The starting design was a 79-residue minibinder modelled against a TPM domain-containing protein from Rhabditida. All structures and binding effects described here were computed; none was measured in a laboratory.

Target: MRWLILVLLVVGSRAQEWDAYNFPNPTAGQFKECRMRTTANICDPDGVLSEQARYRLDHDLKQLESRTRQDHARTFCEKKGVTAAMAIVRHVKGGSTEAVKTMANDMLRKWTLDPQCQKAVVFVVSTDDMKFWVARDDKVPIYGDEFTDIFNQQKPLFQQSNYQQALTNIMQKTW

Starting design: SFALIRLKRRFESGPKTRKDRIALALEAIKDFPKRKKRRAARKAEAAKEEDDWFVQVNEEGDEYLDKEMLKLARQLLLA

Folding the sequences together gives this model.
């Protein structure tokens, strides 16, 4: 009966299905579950990316805030740049567009990344569901088509499963 | 870079002539028809499931951006 145990182990090793309620928050202490050594703005619990790519993307996500600042504005919130976080997963529970939308919007609401200025963005990338969702707070100074254009320029790399290079390029073009 | 961020930076640099202020104000609003059309297309596309990569963003933020672009354009024209 050893081969039946091996078959059950293979079947039981399917990828985790994620939603906003079971997903680790790397900004609020759960960075180890995101494969990060310290507080981070990226969470890749499935290991889609290499370690080097995770840390590069974490750096780029953090740099977005400084590079979107308006230093000559009068108030703190007018000066403040965009706070960005990214979830990268293989599967979202349900796998549909609506499921990924719900996960991204619920993460934005739960994580409270910028409650004072409403300038937070959450990206959800589900590789096997082939979905990319951008949830943004009310005061984010970036148009919806500016997000979709940046993704669509990298769509061939996503289609080739080269997520590491696609996401690196996206983050550099937000600058 | 991003349209509103770029507009705010150019606004803060203070265009010196009336012609430059008018040109910047017109640039602020030039893409409104195109963005309106693209928002409608994205909304229609979001109602479909596809066998290829799908990218989407929540729609609520674009009204805020249009209002900010219009506010800056008005300030440029009244200066």
């Amino acid at each position: 009966m050893r081969w039946l145990i091996l078959v059950l182990l293979v079947v039981g090793s399917r990828a985790q299905e994620w939603d906003a309620y079971n997903f680790p928050n790397p900004t609020a202490g759960q960075f180890k579950e995101c494969r990060m050594r310290t507080t981070a703005n990226i969470c890749d619990p499935d290991g889609v990316l290499s370690e080097q790519a995770r840390y590069r993307l974490d750096h780029d996500l953090k740099q977005l805030e400084s590079r979107t600042r308006q230093d000559h504005a009068r108030t703190f919130c007018e000066k403040k740049g965009v706070t960005a976080a990214m979830a990268i997963v293989r599967h979202v529970k349900g796998g549909s567009t609506e499921a990924v939308k719900t996960m991204a919007n619920d993460m934005l609401r739960k994580w409270t990344l910028d409650p004072q200025c409403q300038k937070a963005v959450v990206f959800v990338v589900s590789t096997d569901d082939m979905k990319f969702w951008v949830a943004r707070d009310d005061k984010v100074p970036i148009y919806g088509d500016e997000f979709t254009d940046i993704f669509n320029q990298q769509k061939p790399l996503f289609q080739q499963s080269n997520y590491q290079q696609a996401l690196t390029n996206i983050m550099q073009k937000t600058w | 870079s991003f349209a509103l961020i770029r507009l705010k930076r150019r606004f803060e640099s203070g265009p010196k002539t009336r012609k430059d202020r008018i040109a910047l104000a017109l640039e602020a609003i030039k893409d409104f028809p195109k963005r309106k059309k693209r928002r409608a297309a994205r909304k229609a596309e979001a109602a479909k499931e596809e066998d290829d990569w799908f990218v989407q963003v929540n729609e609520e933020g674009d009204e805020y951006l249009d209002k900010e672009m219009l506010k800056l354009a008005r300030q440029l024209l009244l200066a």

The binder's first helix and the residues preceding it lay against target T68, Q70 and P141. Its second helix faced target D145 and D149, and its third covered target Y143. A loop between those last two helices ran along the target strand bearing F132 and V134. Each variant was compared with the parent sequence, the best design up to that point.

## Variant 1: positions 35 and 54

The mutations were R to I at position 35, which had formed a salt bridge with target D145, and F to Y at position 54, which had rested on target T97 and K131. The prediction was a far worse binder. Y54 kept the old contacts, but I35 touched only target Y143, making the lost charge pair the likelier cause.

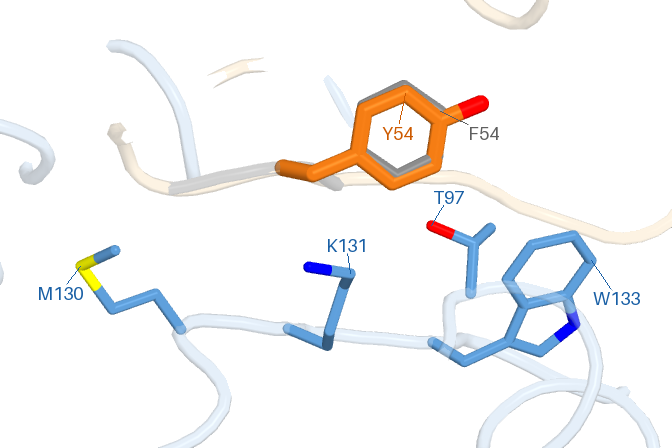
F to Y at position 54 near target T97, M130 and K131, with the old side chain gray, the new one orange and target residues blue. Only one of the repeated predictions is pictured each time, with dashes for its possible hydrogen bonds; the description keeps to bonds found in a majority of the models.

## Variant 2: positions 5 and 38

This variant changed I to M at position 5, against target T68, Q70 and P141, and R to K at position 38, paired with target D145 and D149. It was predicted to bind about equally well. Both replacements kept those contacts, probably because one stayed hydrophobic and the other positive. The parent was retained.

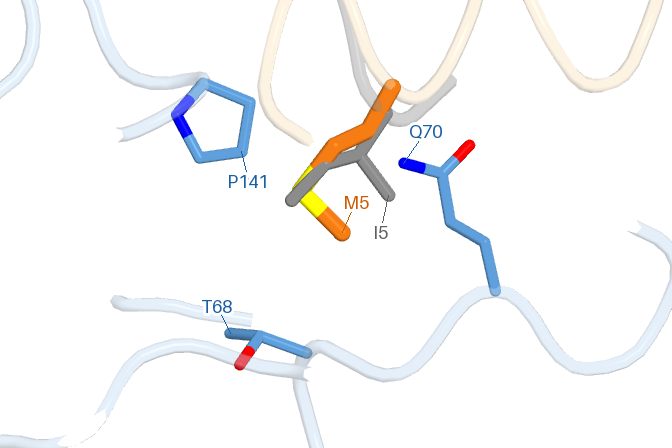
I to M at position 5, with target T68, Q70 and P141.

## Variant 3: positions 49 and 54

E to D at position 49, which had only grazed the target, accompanied F to W at position 54, beside target T97 and K131. One would expect this variant to bind more tightly than the parent. D49 made no steady contact, while W54 lay against target F132, F151, N152, K155 and F158. The larger ring may have covered this partly aromatic patch better, although neither mutation was tested alone. Both were carried forward.

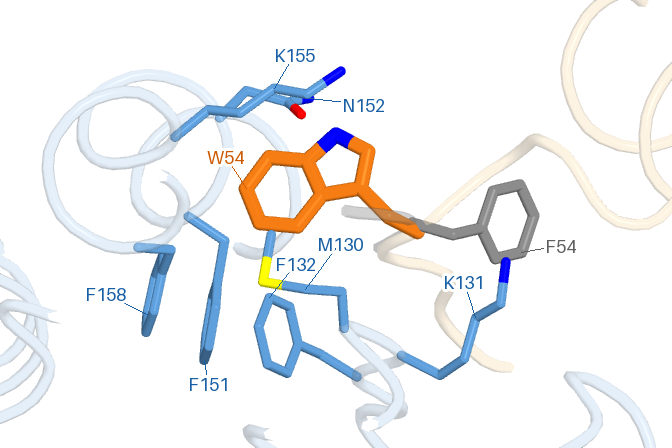
F to W at position 54, with target F132, F151, N152, K155 and F158.

## Variant 4: positions 2 and 12

The mutations were F to M at position 2, nestled among target T68, I142, E146 and T174, and E to S at position 12, beside target H72. This form gripped far less tightly in the prediction. S12 still touched H72, while M2 traded target E146 for W175. A flexible chain may have filled this site less well than a ring.

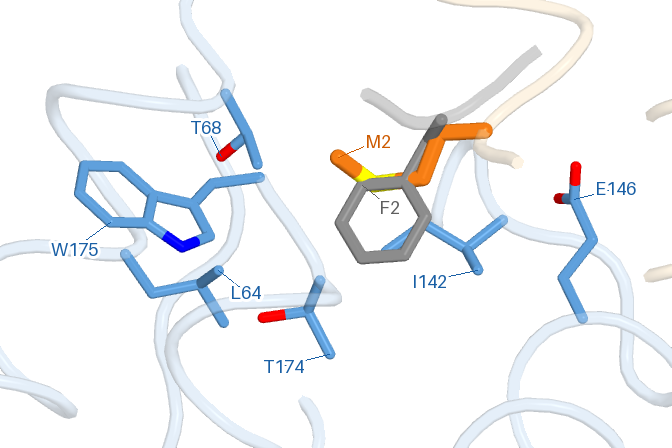
F to M at position 2, with target I142, E146, T174 and W175.

## Variant 5: positions 38, 55 and 56

R to H at position 38 replaced a partner of target D145 and D149. With it came V to L at position 55, against target F132, T148 and F151, and Q to V at position 56, whose backbone had paired with target F132 and V134. The result was a worse binder, as computed. H38, probably uncharged, formed neither salt bridge; L55 shifted toward target F147; and V56 lost the strand pairing. Any of these could have contributed.

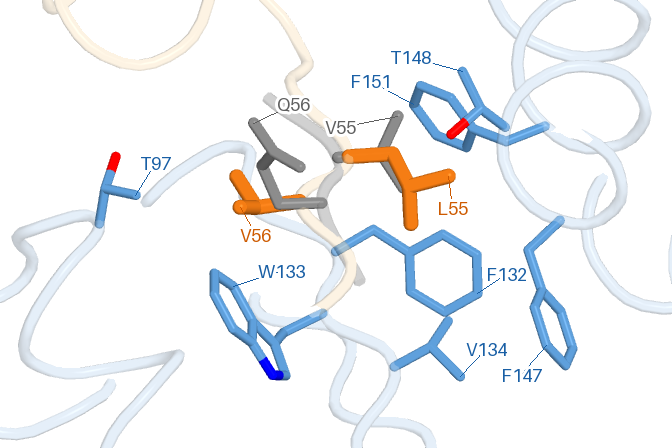
V to L at position 55 and Q to V at position 56, with target F132, W133, V134 and F147.

## Variant 6: positions 4, 35 and 55

This variant combined L to I at position 4, on target P141; R to E at position 35, paired with target D145; and V to A at position 55, on target F132, T148 and F151. It was predicted to bind far worse. I4 and A55 kept their neighbours and added backbone hydrogen bonds, but E35 had no steady contact, plausibly because D145 repelled it.

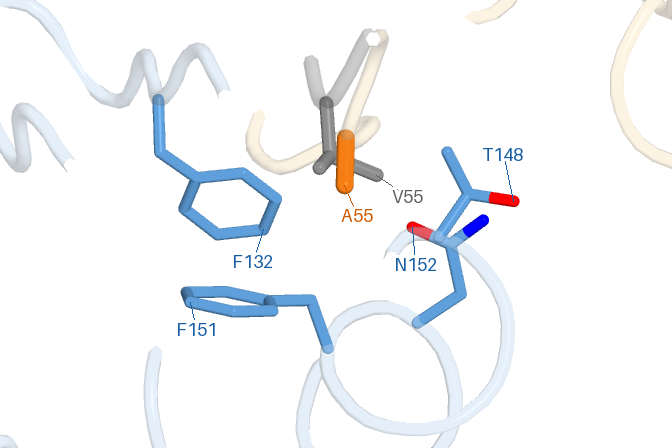
V to A at position 55, with target F132, T148, F151 and N152.

## Variant 7: positions 3 and 35

A to N at position 3, whose backbone had bonded to target E146, accompanied R to M at position 35, against target Y143 and D145. One would expect far weaker binding than the parent's. N3 hydrogen-bonded to E146, but neighbouring binder F2 lost much of its packing. M35 reached only Y143, suggesting that length could not substitute for charge.

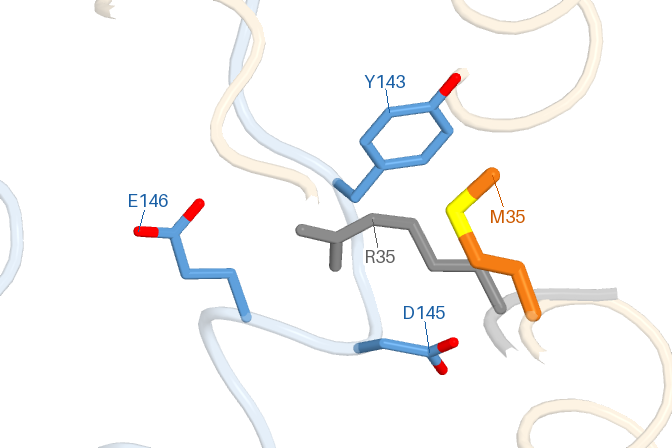
R to M at position 35, with target Y143, D145 and E146.

## Variant 8: positions 1, 39 and 65

S to V at position 1 and R to Y at position 39 replaced residues that had scarcely met the target, while L to F at position 65 replaced one lying on target P141, I142 and Y143. The modelled grip was far looser. Y39 bonded to the backbone of target G144 and D145, but F65 moved from I142 toward target K139 and V140, and binder R35 lost its salt bridge. The bulkier rings may have disturbed the fit.

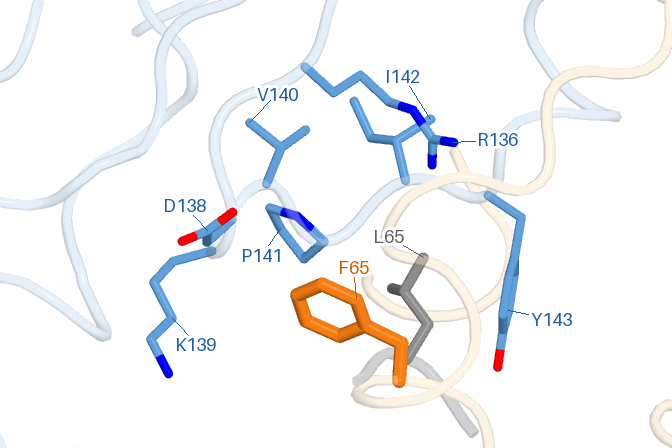
L to F at position 65, with target residues K139 through Y143.

## Variant 9: positions 3, 38 and 65

The mutations were A to K at position 3, by target E146; R to K at position 38, by target D145 and D149; and L to H at position 65, on target P141, I142 and Y143. The prediction was a worse binder. K3 and K38 preserved their contacts. H65, like phenylalanine before it, left I142, and binder R35 again lost its bridge, hinting that rings suited position 65 poorly.

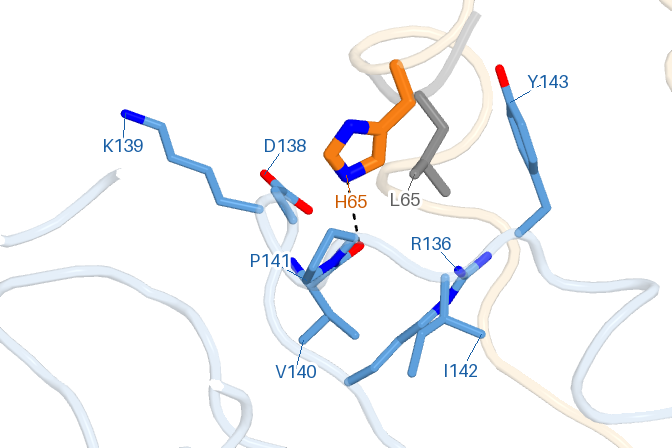
L to H at position 65, with target residues K139 through Y143.

## Variant 10: positions 2, 3 and 8

This variant changed F to V at position 2, by target T68, I142, E146 and T174; A to Y at position 3, by target E146; and K to L at position 8, on target Q70. It was predicted to bind far worse. Y3 and L8 kept their contacts, while V2 lost T68 and gained a backbone bond to T174. Binder R38 also parted from target D145, so losing the ring may have been only part of the cause.

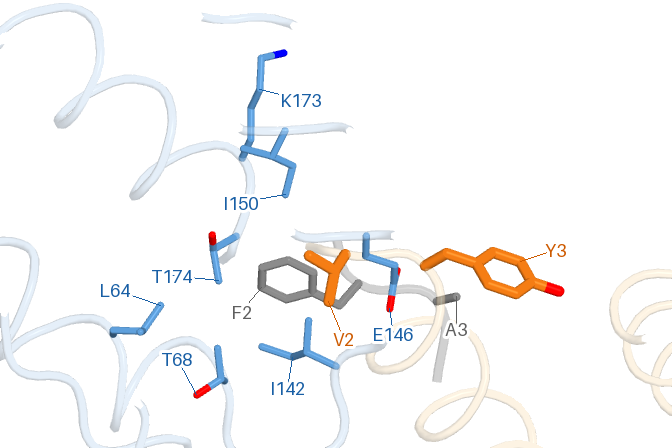
F to V at position 2 and A to Y at position 3, with target T68, I142, E146 and T174.

## Variant 11: positions 8, 38 and 42

K to Q at position 8, on target Q70, came with R to K at position 38, paired with target D145 and D149, and R to Y at position 42, which had only brushed target G144 and D145. One would expect tighter binding than the parent's. Q8 kept its contact and K38 its bridges. Y42 lay across target D145, T148 and D149 and hydrogen-bonded to D149, making it a plausible, though not isolated, source of the gain. Binder R39 and E45 also gained salt bridges to target D145 and K155, respectively. All three mutations joined the parent sequence.

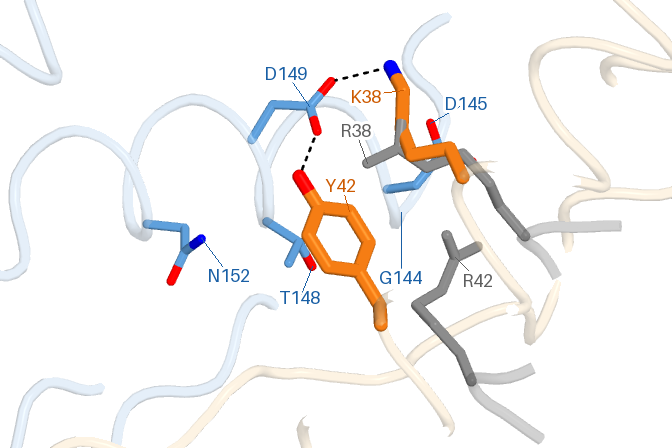
R to K at position 38 and R to Y at position 42, with target D145, T148 and D149.

## Variant 12: positions 42, 59 and 65

The mutations were Y to R at position 42, across target D145, T148 and D149; E to Y at position 59, barely reaching target R136; and L to A at position 65, on target P141, I142 and Y143. This form gripped far less tightly in the model. R42 bridged to D149 but left D145, which Y59 now touched. A65 kept its neighbours with a much smaller side chain. Reduced packing at positions 42 and 65 may have outweighed the additions.

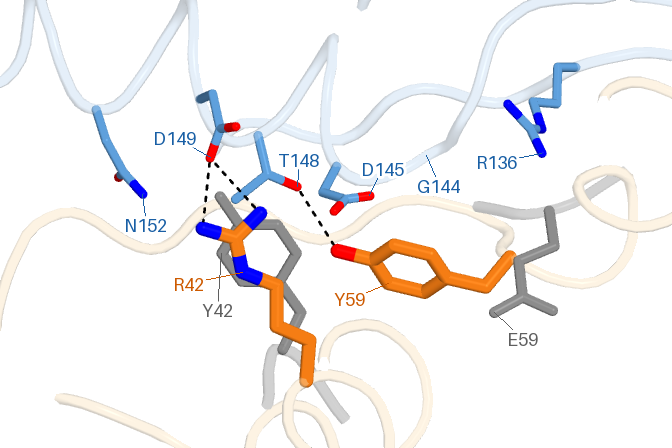
Y to R at position 42 and E to Y at position 59, with target D145, T148 and D149 and the old binder overlaid on the new pose.

## Variant 13: positions 2 and 42

F to H at position 2, against target I142, E146 and T174, accompanied Y to L at position 42, hydrogen-bonded to target D149. The computed result was a far worse binder. H2 bonded to the backbone of T174 but left E146, and L42, lacking a hydroxyl, lost D149. Either site may have needed its original ring.

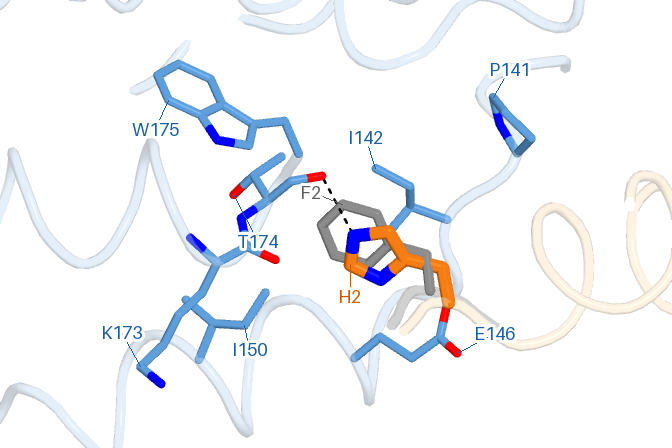
F to H at position 2, with target I142, E146 and T174.

## Variant 14: positions 8, 35 and 56

This variant combined Q to T at position 8, on target Q70; R to E at position 35, paired with target D145; and Q to R at position 56, now bonded to target V134 and T148. It was predicted to bind far worse. T8 gained a hydrogen bond to Q70, but R56 lost T148 and E35 again made no steady contact. Charge repulsion at D145 probably contributed.

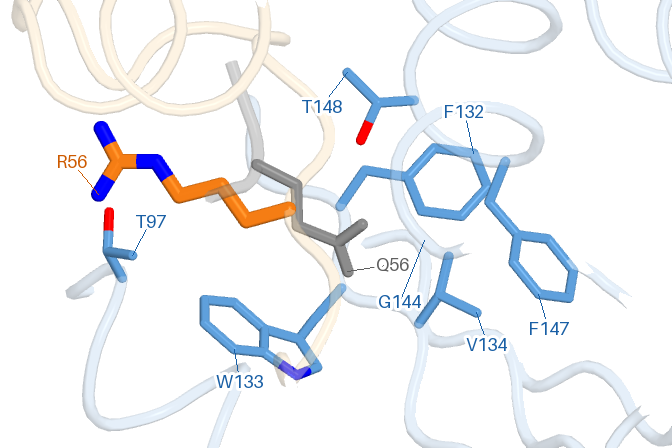
Q to R at position 56, with target W133, V134 and T148.

## Variant 15: positions 3, 53 and 64

A to V at position 3, by target E146, came with W to L at position 53, spread across a patch including target V125, M130, F158 and Y163, and Y to E at position 64, on target K139. One would expect weaker binding than the parent's. V3 added contact with target Y143, but L53 retained only M130 and E64 had no steady partner. The lost aromatic surface was the likely cost.

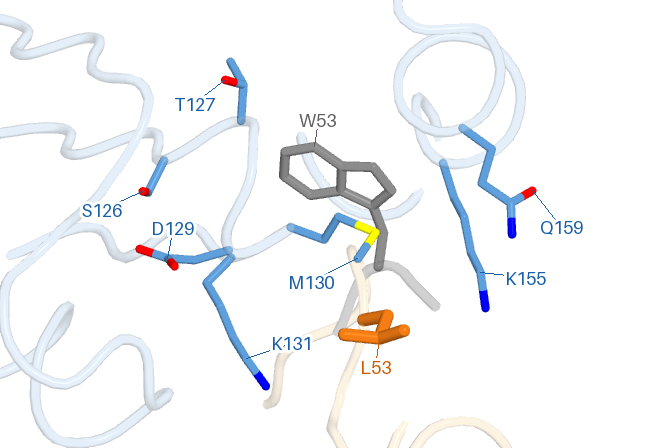
W to L at position 53, with target T127, M130, K131, K155 and Q159.

## Variant 16: positions 9 and 31

The mutations were R to K at position 9, hydrogen-bonded to the backbone of target R67 and R69, and D to L at position 31, which had just grazed target Y143. The predicted grip was far looser. K9 barely reached R69, and L31 made no steady contact. Arginine's branched tip probably offered a bonding geometry that lysine could not reproduce.

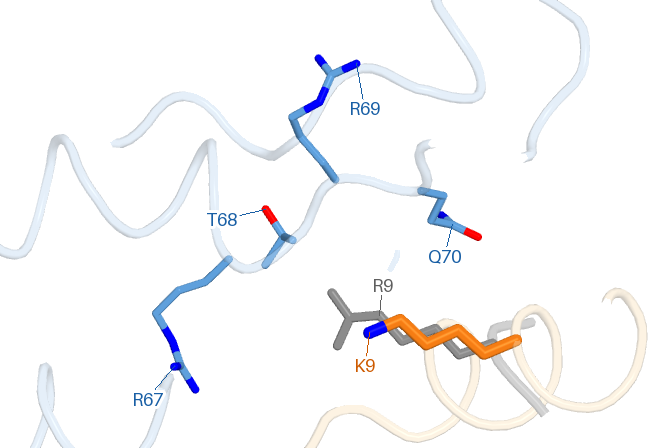
R to K at position 9, with target residues R67 through Q70.

## Variant 17: positions 3, 35 and 65

This variant changed A to F at position 3, by target E146; R to L at position 35, paired with target D145; and L to R at position 65, on target P141, I142 and Y143. The prediction was a far worse binder. F3 kept its backbone bond, but L35 lost the salt bridge. R65 bonded to the target backbone yet sat near the like charge of target R136. Both charge changes may have hurt.

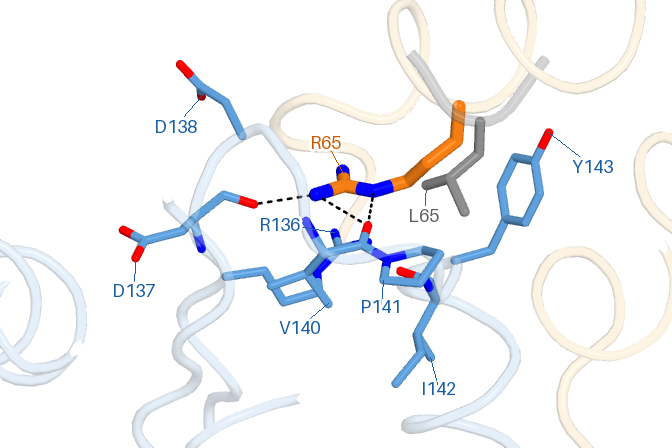
L to R at position 65, with target R136, D137, V140, I142 and Y143.

## The final design and the target's preferences

The best design was variant 11, predicted to bind far better than the start, with a confidently modelled interface. It carried K to Q at position 8, R to K at 38, R to Y at 42, E to D at 49 and F to W at 54.

Final design: SFALIRLQRRFESGPKTRKDRIALALEAIKDFPKRKKKRAAYKAEAAKDEDDWWVQVNEEGDEYLDKEMLKLARQLLLA

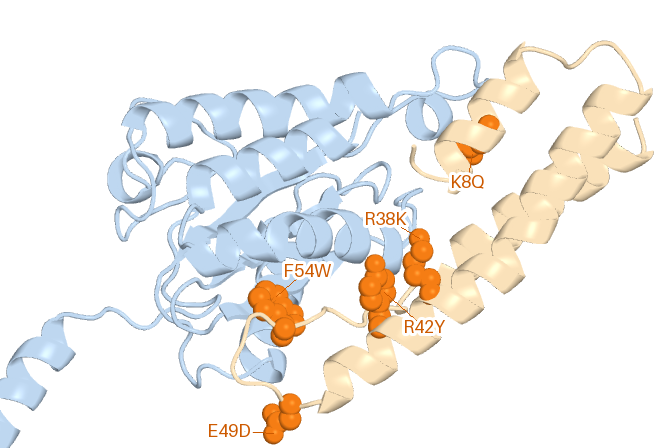
The whole final complex, with the target pale blue, the binder pale orange and side chains that differ from the start shown as orange spheres.

Because mutations came in groups, each preference was an inference. Facing the acidic target D145 and D149, the predictions favored arginine at binder position 35, lysine or arginine at 38, and tyrosine at 42. Near the binder's N terminus, they favored phenylalanine at 2 against target I142 and T174, alanine at 3, and arginine at 9 for bonding to the target backbone.

In the binder's loop, they favored tryptophan at 53 on the patch around target F158, and glutamine at 56 along the target strand. Tryptophan was also retained at 54, though it finally lay by target M130 and K131, so its earlier packing was not a settled explanation. Leucine at binder position 65 best suited target P141, I142 and Y143.

The predictions argued against neutral or acidic residues at binder position 35, against rings, charge or a much smaller side chain at 65, and against giving up the aromatic side chains at 2, 42 and 53.